# Replacements in a nanobody against a bacterial four helix bundle protein

The target, a bacterial four helix bundle protein: MREDGDLFGFERLDVWREAVDLSCAIYELTKAFPREEMFGISAQIRRAGVSVAANIAEGTSRSSSRDQARFFEIAYGSLNETMTLLHIALRQQFLCSETFIELRRQIAGIRRMLSGLKRSTLHGSNPSLNPKHRLNELWNRR

The starting nanobody, numbered sequentially rather than by an antibody scheme: QVQLVESGGGLVQVGGSLRLSCVVSGSISTFILVGWYRQAPGKRREMVADITSSGRTSYAGSVKGRFTISRDNAKKTSYLQMNNVKPEDTGVYYCRLLYSNPYWGQGTQVTVSS

Predicted starting complex, target first:
Amino acid sequence: MREDGDLFGFERLDVWREAVDLSCAIYELTKAFPREEMFGISAQIRRAGVSVAANIAEGTSRSSSRDQARFFEIAYGSLNETMTLLHIALRQQFLCSETFIELRRQIAGIRRMLSGLKRSTLHGSNPSLNPKHRLNELWNRR
Amino acid sequence: QVQLVESGGGLVQVGGSLRLSCVVSGSISTFILVGWYRQAPGKRREMVADITSSGRTSYAGSVKGRFTISRDNAKKTSYLQMNNVKPEDTGVYYCRLLYSNPYWGQGTQVTVSS
Repeated sequence: MREDGDLFGFERLDVWREAVDLSCAIYELTKAFPREEMFGISAQIRRAGVSVAANIAEGTSRSSSRDQARFFEIAYGSLNETMTLLHIALRQQFLCSETFIELRRQIAGIRRMLSGLKRSTLHGSNPSLNPKHRLNELWNRR
Repeated sequence: QVQLVESGGGLVQVGGSLRLSCVVSGSISTFILVGWYRQAPGKRREMVADITSSGRTSYAGSVKGRFTISRDNAKKTSYLQMNNVKPEDTGVYYCRLLYSNPYWGQGTQVTVSS
């Protein structure tokens, strides 16, 4: 479906793709949560999951490496919020441990990629001269 | 309400190929993990292959290089391509969907004959 000439830069990032898939999985999972949680934990975890992908995409639009890293840090925080809400949902028995373990594995993978992305954005170039160079290198690893 | 229907089982000669399908029906737009398990007579059910919503695959060592799991999200279907089958691949193959809880299909028989 995707062609290089038609893609936004963030659409080529593995970490963004994984974050979108996680958000979709959370939407499916929370359909099975108790209906009284519609405006409680179901809404909270959906927002946290969406925020991960959204802040990754936002970071790619920023002109300075510091601004880019700031949004990746916000995404990282949203990922931690998502994991915390999954722990709560597990203790409330809204999902089984097998599903929790799989989602935890997916979140851990995204966390590792986000840490790498933030680190390469801050340490790999002069932010004022070439802020997008590191993102291009990650894009071209395909 | 989620239902899984396996198909594509049957008799296959040693060294041959089969393609299993698992159609997920009900009110679901994606899945966290879908997989294939098998059970030989008198044996415990074992994992064969699984695939995540992101497309990551895992395989049992006994089938690695011979079997391929794939998915078609538009059709809500998972496939298990079985190549170079061996007698030890004989068993009932179950589709499993991981959602809020695990869901299982009814199974489809695969029999490898010499």

All structures and binding effects here are model predictions, and experiments might show something different.

## R56K

The binder's Arg56, in CDR2, only grazes the target's Glu18. What is R56K likely to do to binding?

Likely next to nothing. Lys56 forms a salt bridge with Glu18, but it may be too exposed to solvent to add much. The starting design remains the incumbent, the best design so far.

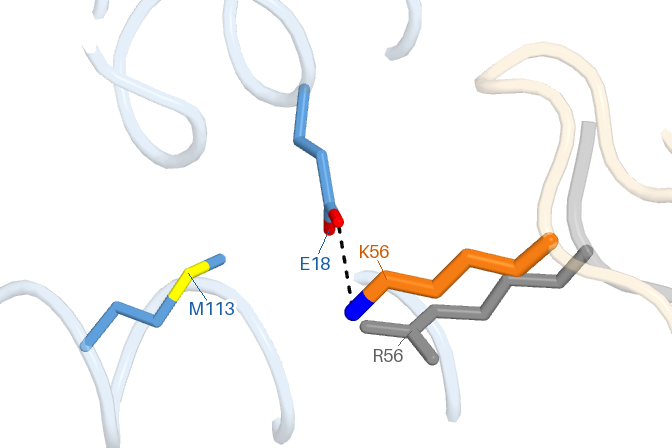
Close-up of R56K with the target's Glu18 and Met113, showing the old side chain in gray, the new one in orange and target residues in blue. Dashes in these pictures mark polar contacts in a single prediction; some don't hold up in repeat predictions, and the text doesn't count them.

## T52D

Thr52 in CDR2 sits at the fringe of the target's Glu102 and Gln106. Is T52D a gain, a loss or a wash?

A large predicted loss, and the replacement is dropped. The model cannot place this variant with confidence, plausibly because the new carboxylate would repel Glu102.

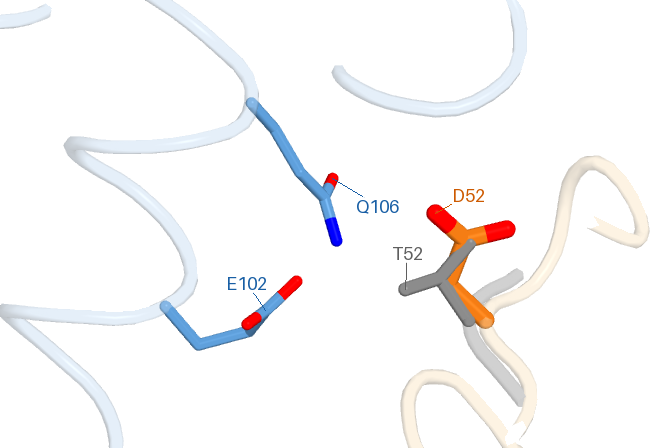
T52D overlaid on the incumbent's pose, with the target's Glu102 and Gln106.

## L98R

Leu98 in CDR3 rests against the target's Glu98, Thr99 and Glu102. Is L98R an upgrade over the incumbent?

No, it is a steep predicted downgrade, with no reliable pose, so leucine stays. Arginine might seem suited to two glutamates, but this spot probably needs compact nonpolar packing against their carbon stems.

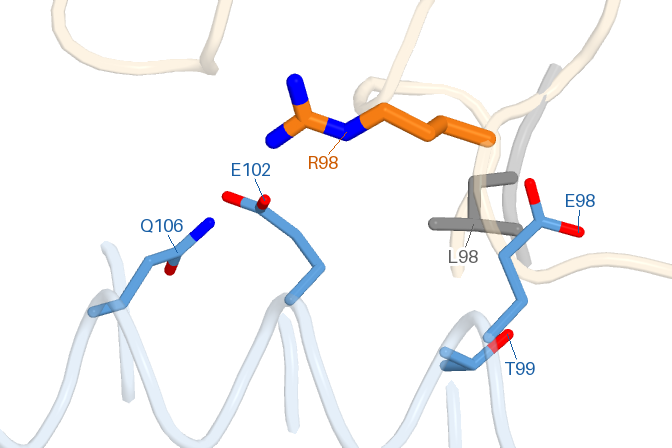
L98R overlaid on the incumbent's pose, with the target's Glu98, Thr99, Glu102 and Gln106.

## T30F

Thr30 in CDR1 lies against the target's Cys24 and Glu28. Is binding lower or higher after T30F?

Higher, the model predicts, and this variant becomes the incumbent. Phe30 keeps both contacts and also reaches the target's Asp21 and Ala25. The ring likely covers the helix surface left open by small Cys24 and Ala25. Elsewhere, the binder's Ser29 gains a hydrogen bond to Lys31 and its Arg56 a salt bridge with Glu102, while its Ser54 leaves Asp21.

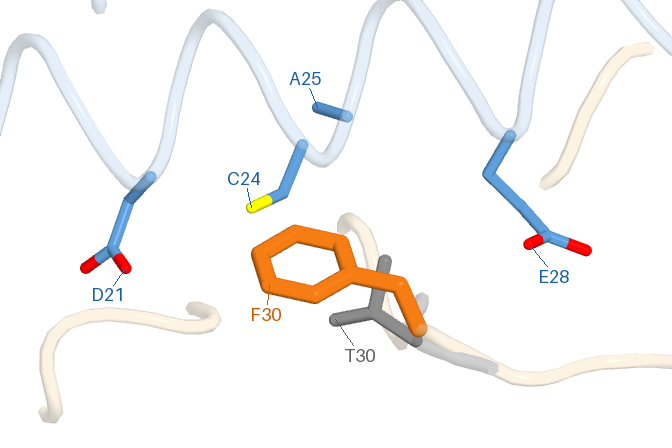
T30F with the target's Asp21, Cys24, Ala25 and Glu28.

## N101H

Asn101 in CDR3 just brushes the target's Cys96 and Thr99. How is N101H likely to affect binding?

Likely very little, so it is not kept. His101 settles against Cys96, but the binder's Ile28 loses its packing on Glu28 and its Ser29 the bond to Lys31. These changes may offset each other.

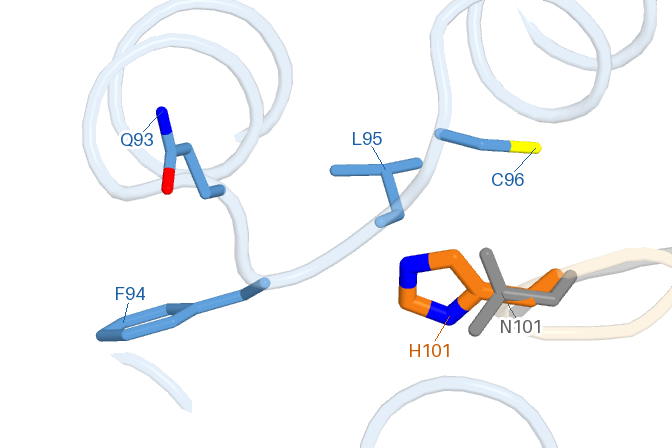
N101H with the target's Gln93, Phe94, Leu95 and Cys96.

## I32L

Ile32 in CDR1 presses on the target's Ala25. A quick check on I32L: gain, loss or wash?

A predicted loss, so isoleucine stays. Leu32 leans toward the target's Glu102 and Leu103 instead. The binder also gives up the Ser29 bond to Lys31, the Arg56 bridge to Glu102 and the Tyr99 contact with Ala32. The two side chains are equally large, so the position of the branch probably decides the fit between these helices.

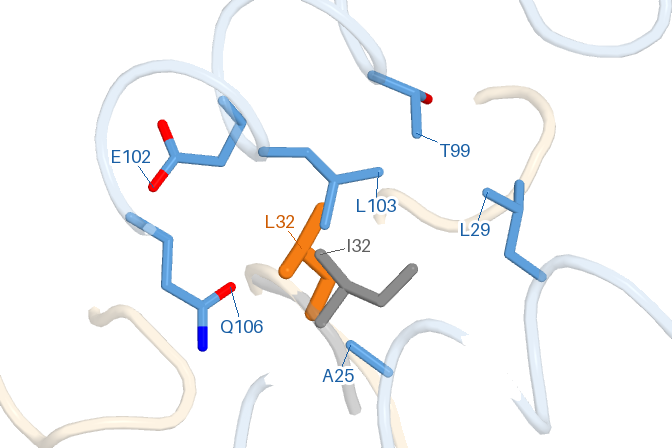
I32L with the target's Ala25, Leu29, Thr99, Glu102, Leu103 and Gln106.

## Y99L

Tyr99 in CDR3 lies on the target's Glu28 and Ala32 and hydrogen-bonds to the Glu28 backbone, while its own backbone bonds to the target's Thr99. Does Y99L improve on the incumbent?

Yes, it is a predicted upgrade and joins T30F in the new incumbent. Leu99 retains only the Glu28 packing and the backbone bond to Thr99, and the binder's Ile28 and Phe30 stop packing on Glu28. The contacts do not explain the gain, though a smaller side chain may seat more easily.

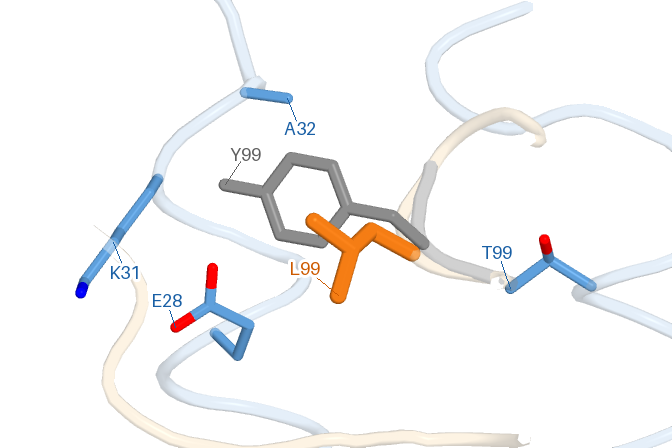
Y99L with the target's Glu28, Lys31, Ala32 and Thr99.

## I28R

Ile28 in CDR1 makes only glancing contact with the target's Glu28 and Lys31. Is binding weaker or stronger after I28R?

Weaker in the prediction, and the variant is set aside. Arg28 packs on Glu28 and forms a salt bridge with it. The binder's Arg56 also pairs with Glu18, and the backbone of its Ile32 bonds to Gln106. However, neighboring Ser29 loses all its hydrogen bonds to Glu28 and Lys31, which appear to be worth more than the additions.

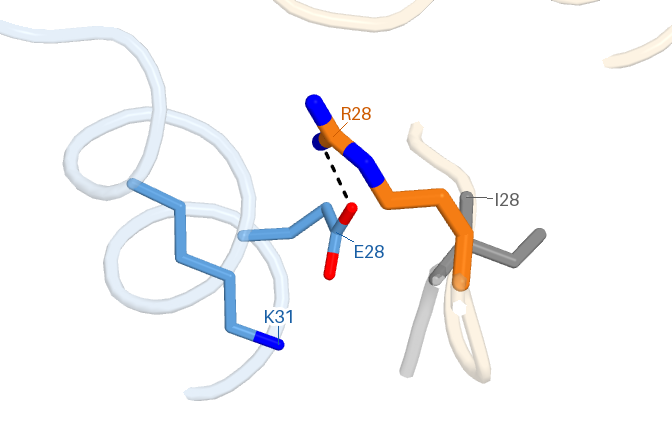
I28R with the target's Glu28 and Lys31.

## S100Y

Ser100 in CDR3 uses its backbone to hydrogen-bond with the target's Thr99 and the backbone of Cys96. What should S100Y do to binding?

Likely diminish it greatly, so serine stays. Tyr100 preserves both bonds and adds contact with the target's Ala32, so the contacts offer no explanation. The ring may be too bulky for a residue held so close to the target's loop.

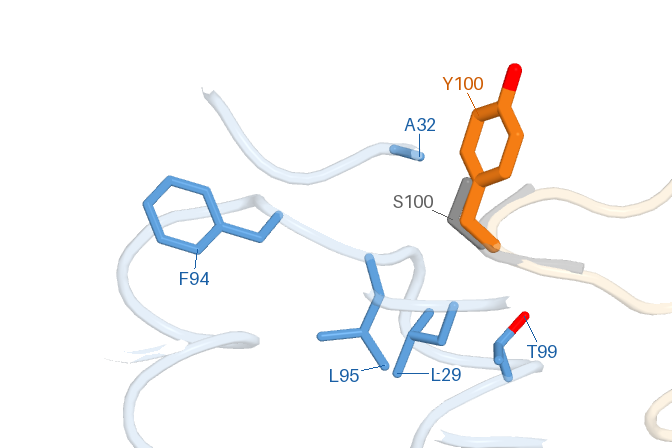
S100Y with the target's Leu29, Ala32, Phe94, Leu95 and Thr99.

## S53G

Ser53 in CDR2 sits against the target's Asp21. Does S53G come out as a gain, a loss or a wash?

A heavy predicted loss, and it is not carried forward. No dependable pose emerges. Glycine removes the side chain that meets the target and may also leave CDR2 too flexible.

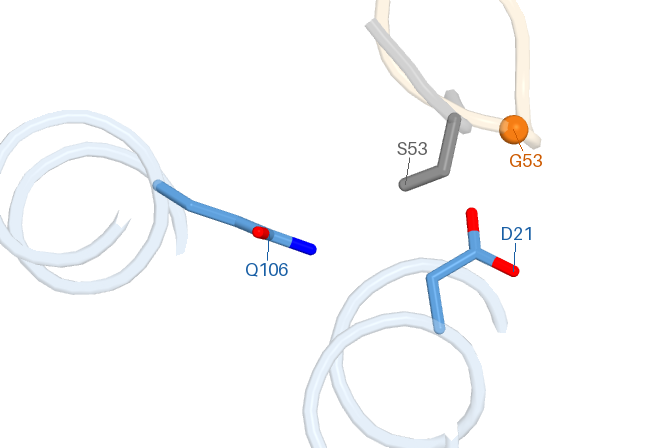
S53G overlaid on the incumbent's pose, with the target's Asp21 and Gln106.

## T52N

The binder's Thr52 still has little contact with the target's Glu102 and Gln106. Is T52N an upgrade?

Yes, a predicted upgrade, and the incumbent now carries T30F/T52N/Y99L. Asn52 hydrogen-bonds to Glu102. The binder's Ser53 gains a bond to Gln106, and its Ile32 adds packing on Leu29 and Thr99. Asparagine is shaped much like the aspartate tried earlier, so the likely difference is that a neutral amide can donate a hydrogen bond to the glutamate where a carboxylate would repel it.

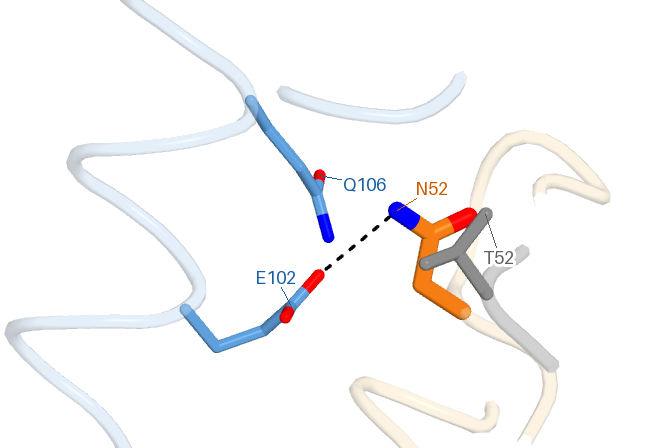
T52N with the target's Glu102 and Gln106.

## F30H

The binder's Phe30 covers the target's Asp21, Cys24 and Ala25, and its backbone bonds to Glu28. Does F30H leave binding lower or higher?

Far lower, by prediction, so phenylalanine stays. His30 holds no lasting contact and the binder shifts, costing Ser29 its bonds to Glu28 and Lys31. In the new position, the binder's Ile32 meets Asp21, its Leu33 meets Gln106 and its Tyr37 bonds to Glu102. This patch seems to reward nonpolar coverage, which a smaller, polar ring supplies poorly.

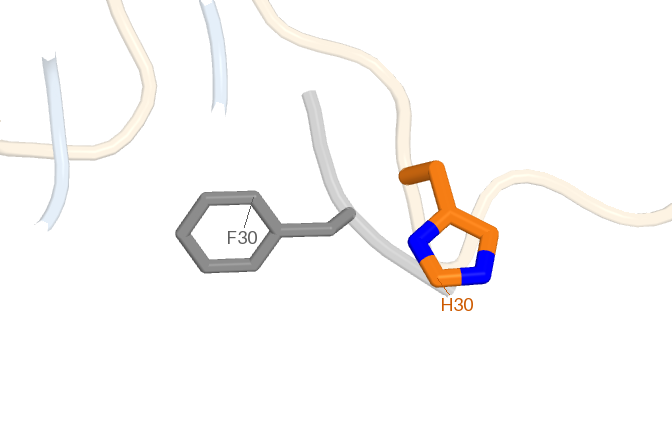
F30H, with the incumbent overlaid on the variant's pose.

## N101H

In the current incumbent, Asn101 still only skims the target's Cys96 and Thr99. What is N101H likely to do in this setting?

Likely nothing much, and asparagine is retained. His101 now lies against both Leu95 and Cys96 of the target, but extra contact at this edge apparently adds little.

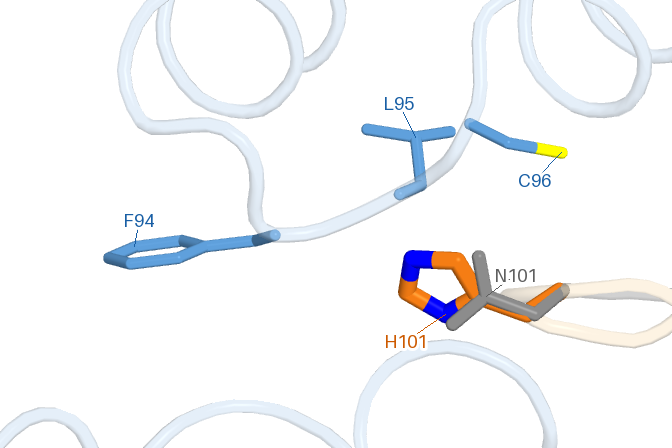
N101H with the target's Phe94, Leu95 and Cys96.

## S54Y

Ser54 in CDR2 rests on the target's Glu18. Gain, loss or wash for S54Y?

A large predicted loss, leaving the incumbent unchanged. Tyr54 touches both Glu18 and Gln106, but the binder's Ser53 loses its bond to Gln106 and its Ile32 comes away from Leu103. The ring may act as a wedge that loosens the neighboring contacts.

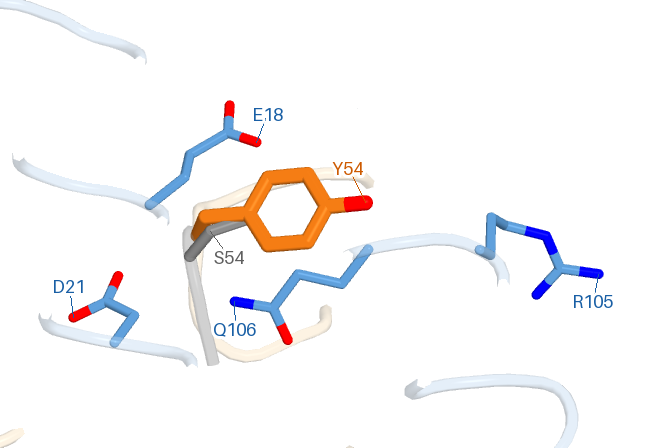
S54Y with the target's Glu18, Asp21, Arg105 and Gln106.

## L33K

Leu33 in CDR1 leans on the target's Glu102. Is L33K a step up from the incumbent?

No, it is a major predicted step down and is discarded. The model finds no convincing placement. As with L98R, a charge seems a poor substitute for leucine's packing, even beside a glutamate, and the target's nearby Arg105 could also repel lysine.

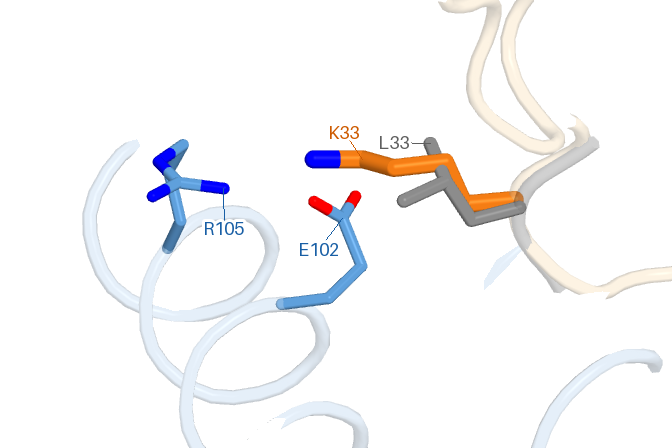
L33K overlaid on the incumbent's pose, with the target's Glu102 and Arg105.

## L99P

The binder's Leu99 contacts the target's Glu28 and makes a backbone hydrogen bond to its Thr99. Is binding lower or higher after L99P?

Much lower in the model, which yields no trustworthy pose, so leucine stays. Proline lacks a backbone NH and restricts the loop's shape. Either feature could break the bond to Thr99 that tyrosine and leucine both keep.

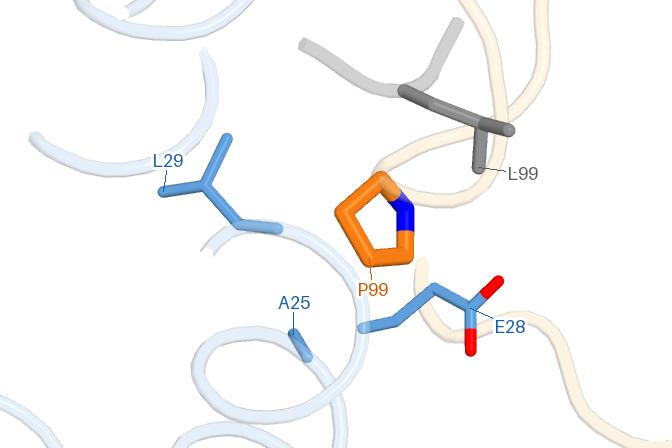
L99P with the target's Ala25, Glu28 and Leu29.

## T30F/T52N/Y99L

Which design comes out best overall? The one with these three replacements, which has a confidently modelled interface and is predicted to bind far better than the start.

Its sequence: QVQLVESGGGLVQVGGSLRLSCVVSGSISFFILVGWYRQAPGKRREMVADINSSGRTSYAGSVKGRFTISRDNAKKTSYLQMNNVKPEDTGVYYCRLLLSNPYWGQGTQVTVSS

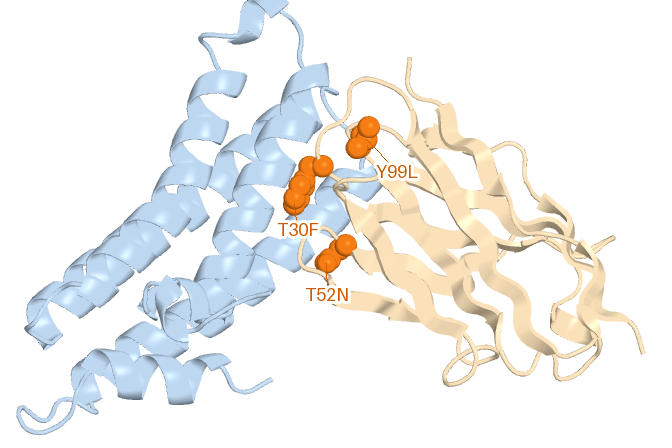
The final complex, with the target in pale blue, the binder in pale orange and the side chains that differ from the start as orange spheres.

## What does this target want from a binder?

The predictions favor well-fitted nonpolar side chains against its helices, despite the many acidic residues there. The binder's Phe30 covers Asp21, Cys24 and Ala25, and its Ile32 fits among Ala25, Leu29, Thr99 and Leu103. Leucines suit binder positions 33, 98 and 99, against the target's Glu102, Glu98 and Thr99, and Glu28 respectively.

Around that core, they favor small, neutral polar residues. The binder's Ser29 bonds to Glu28 and Lys31, Asn52 to Glu102 and Ser53 to Gln106, while Ser54 rests on Glu18. The backbone at binder positions 99 and 100 holds the target's Thr99 and Cys96, and the binder's Arg96 keeps an untested salt bridge with Glu98. Positions 56 and 101 tolerate the replacements tried.

The predictions disfavor an acid at binder position 52, positive charges at 28, 33 and 98, and bulky rings at 54 and 100. They also go against histidine at 30, leucine at 32, glycine at 53 and proline at 99. Added contacts and salt bridges do not by themselves improve modelled binding, especially when existing hydrogen bonds are lost.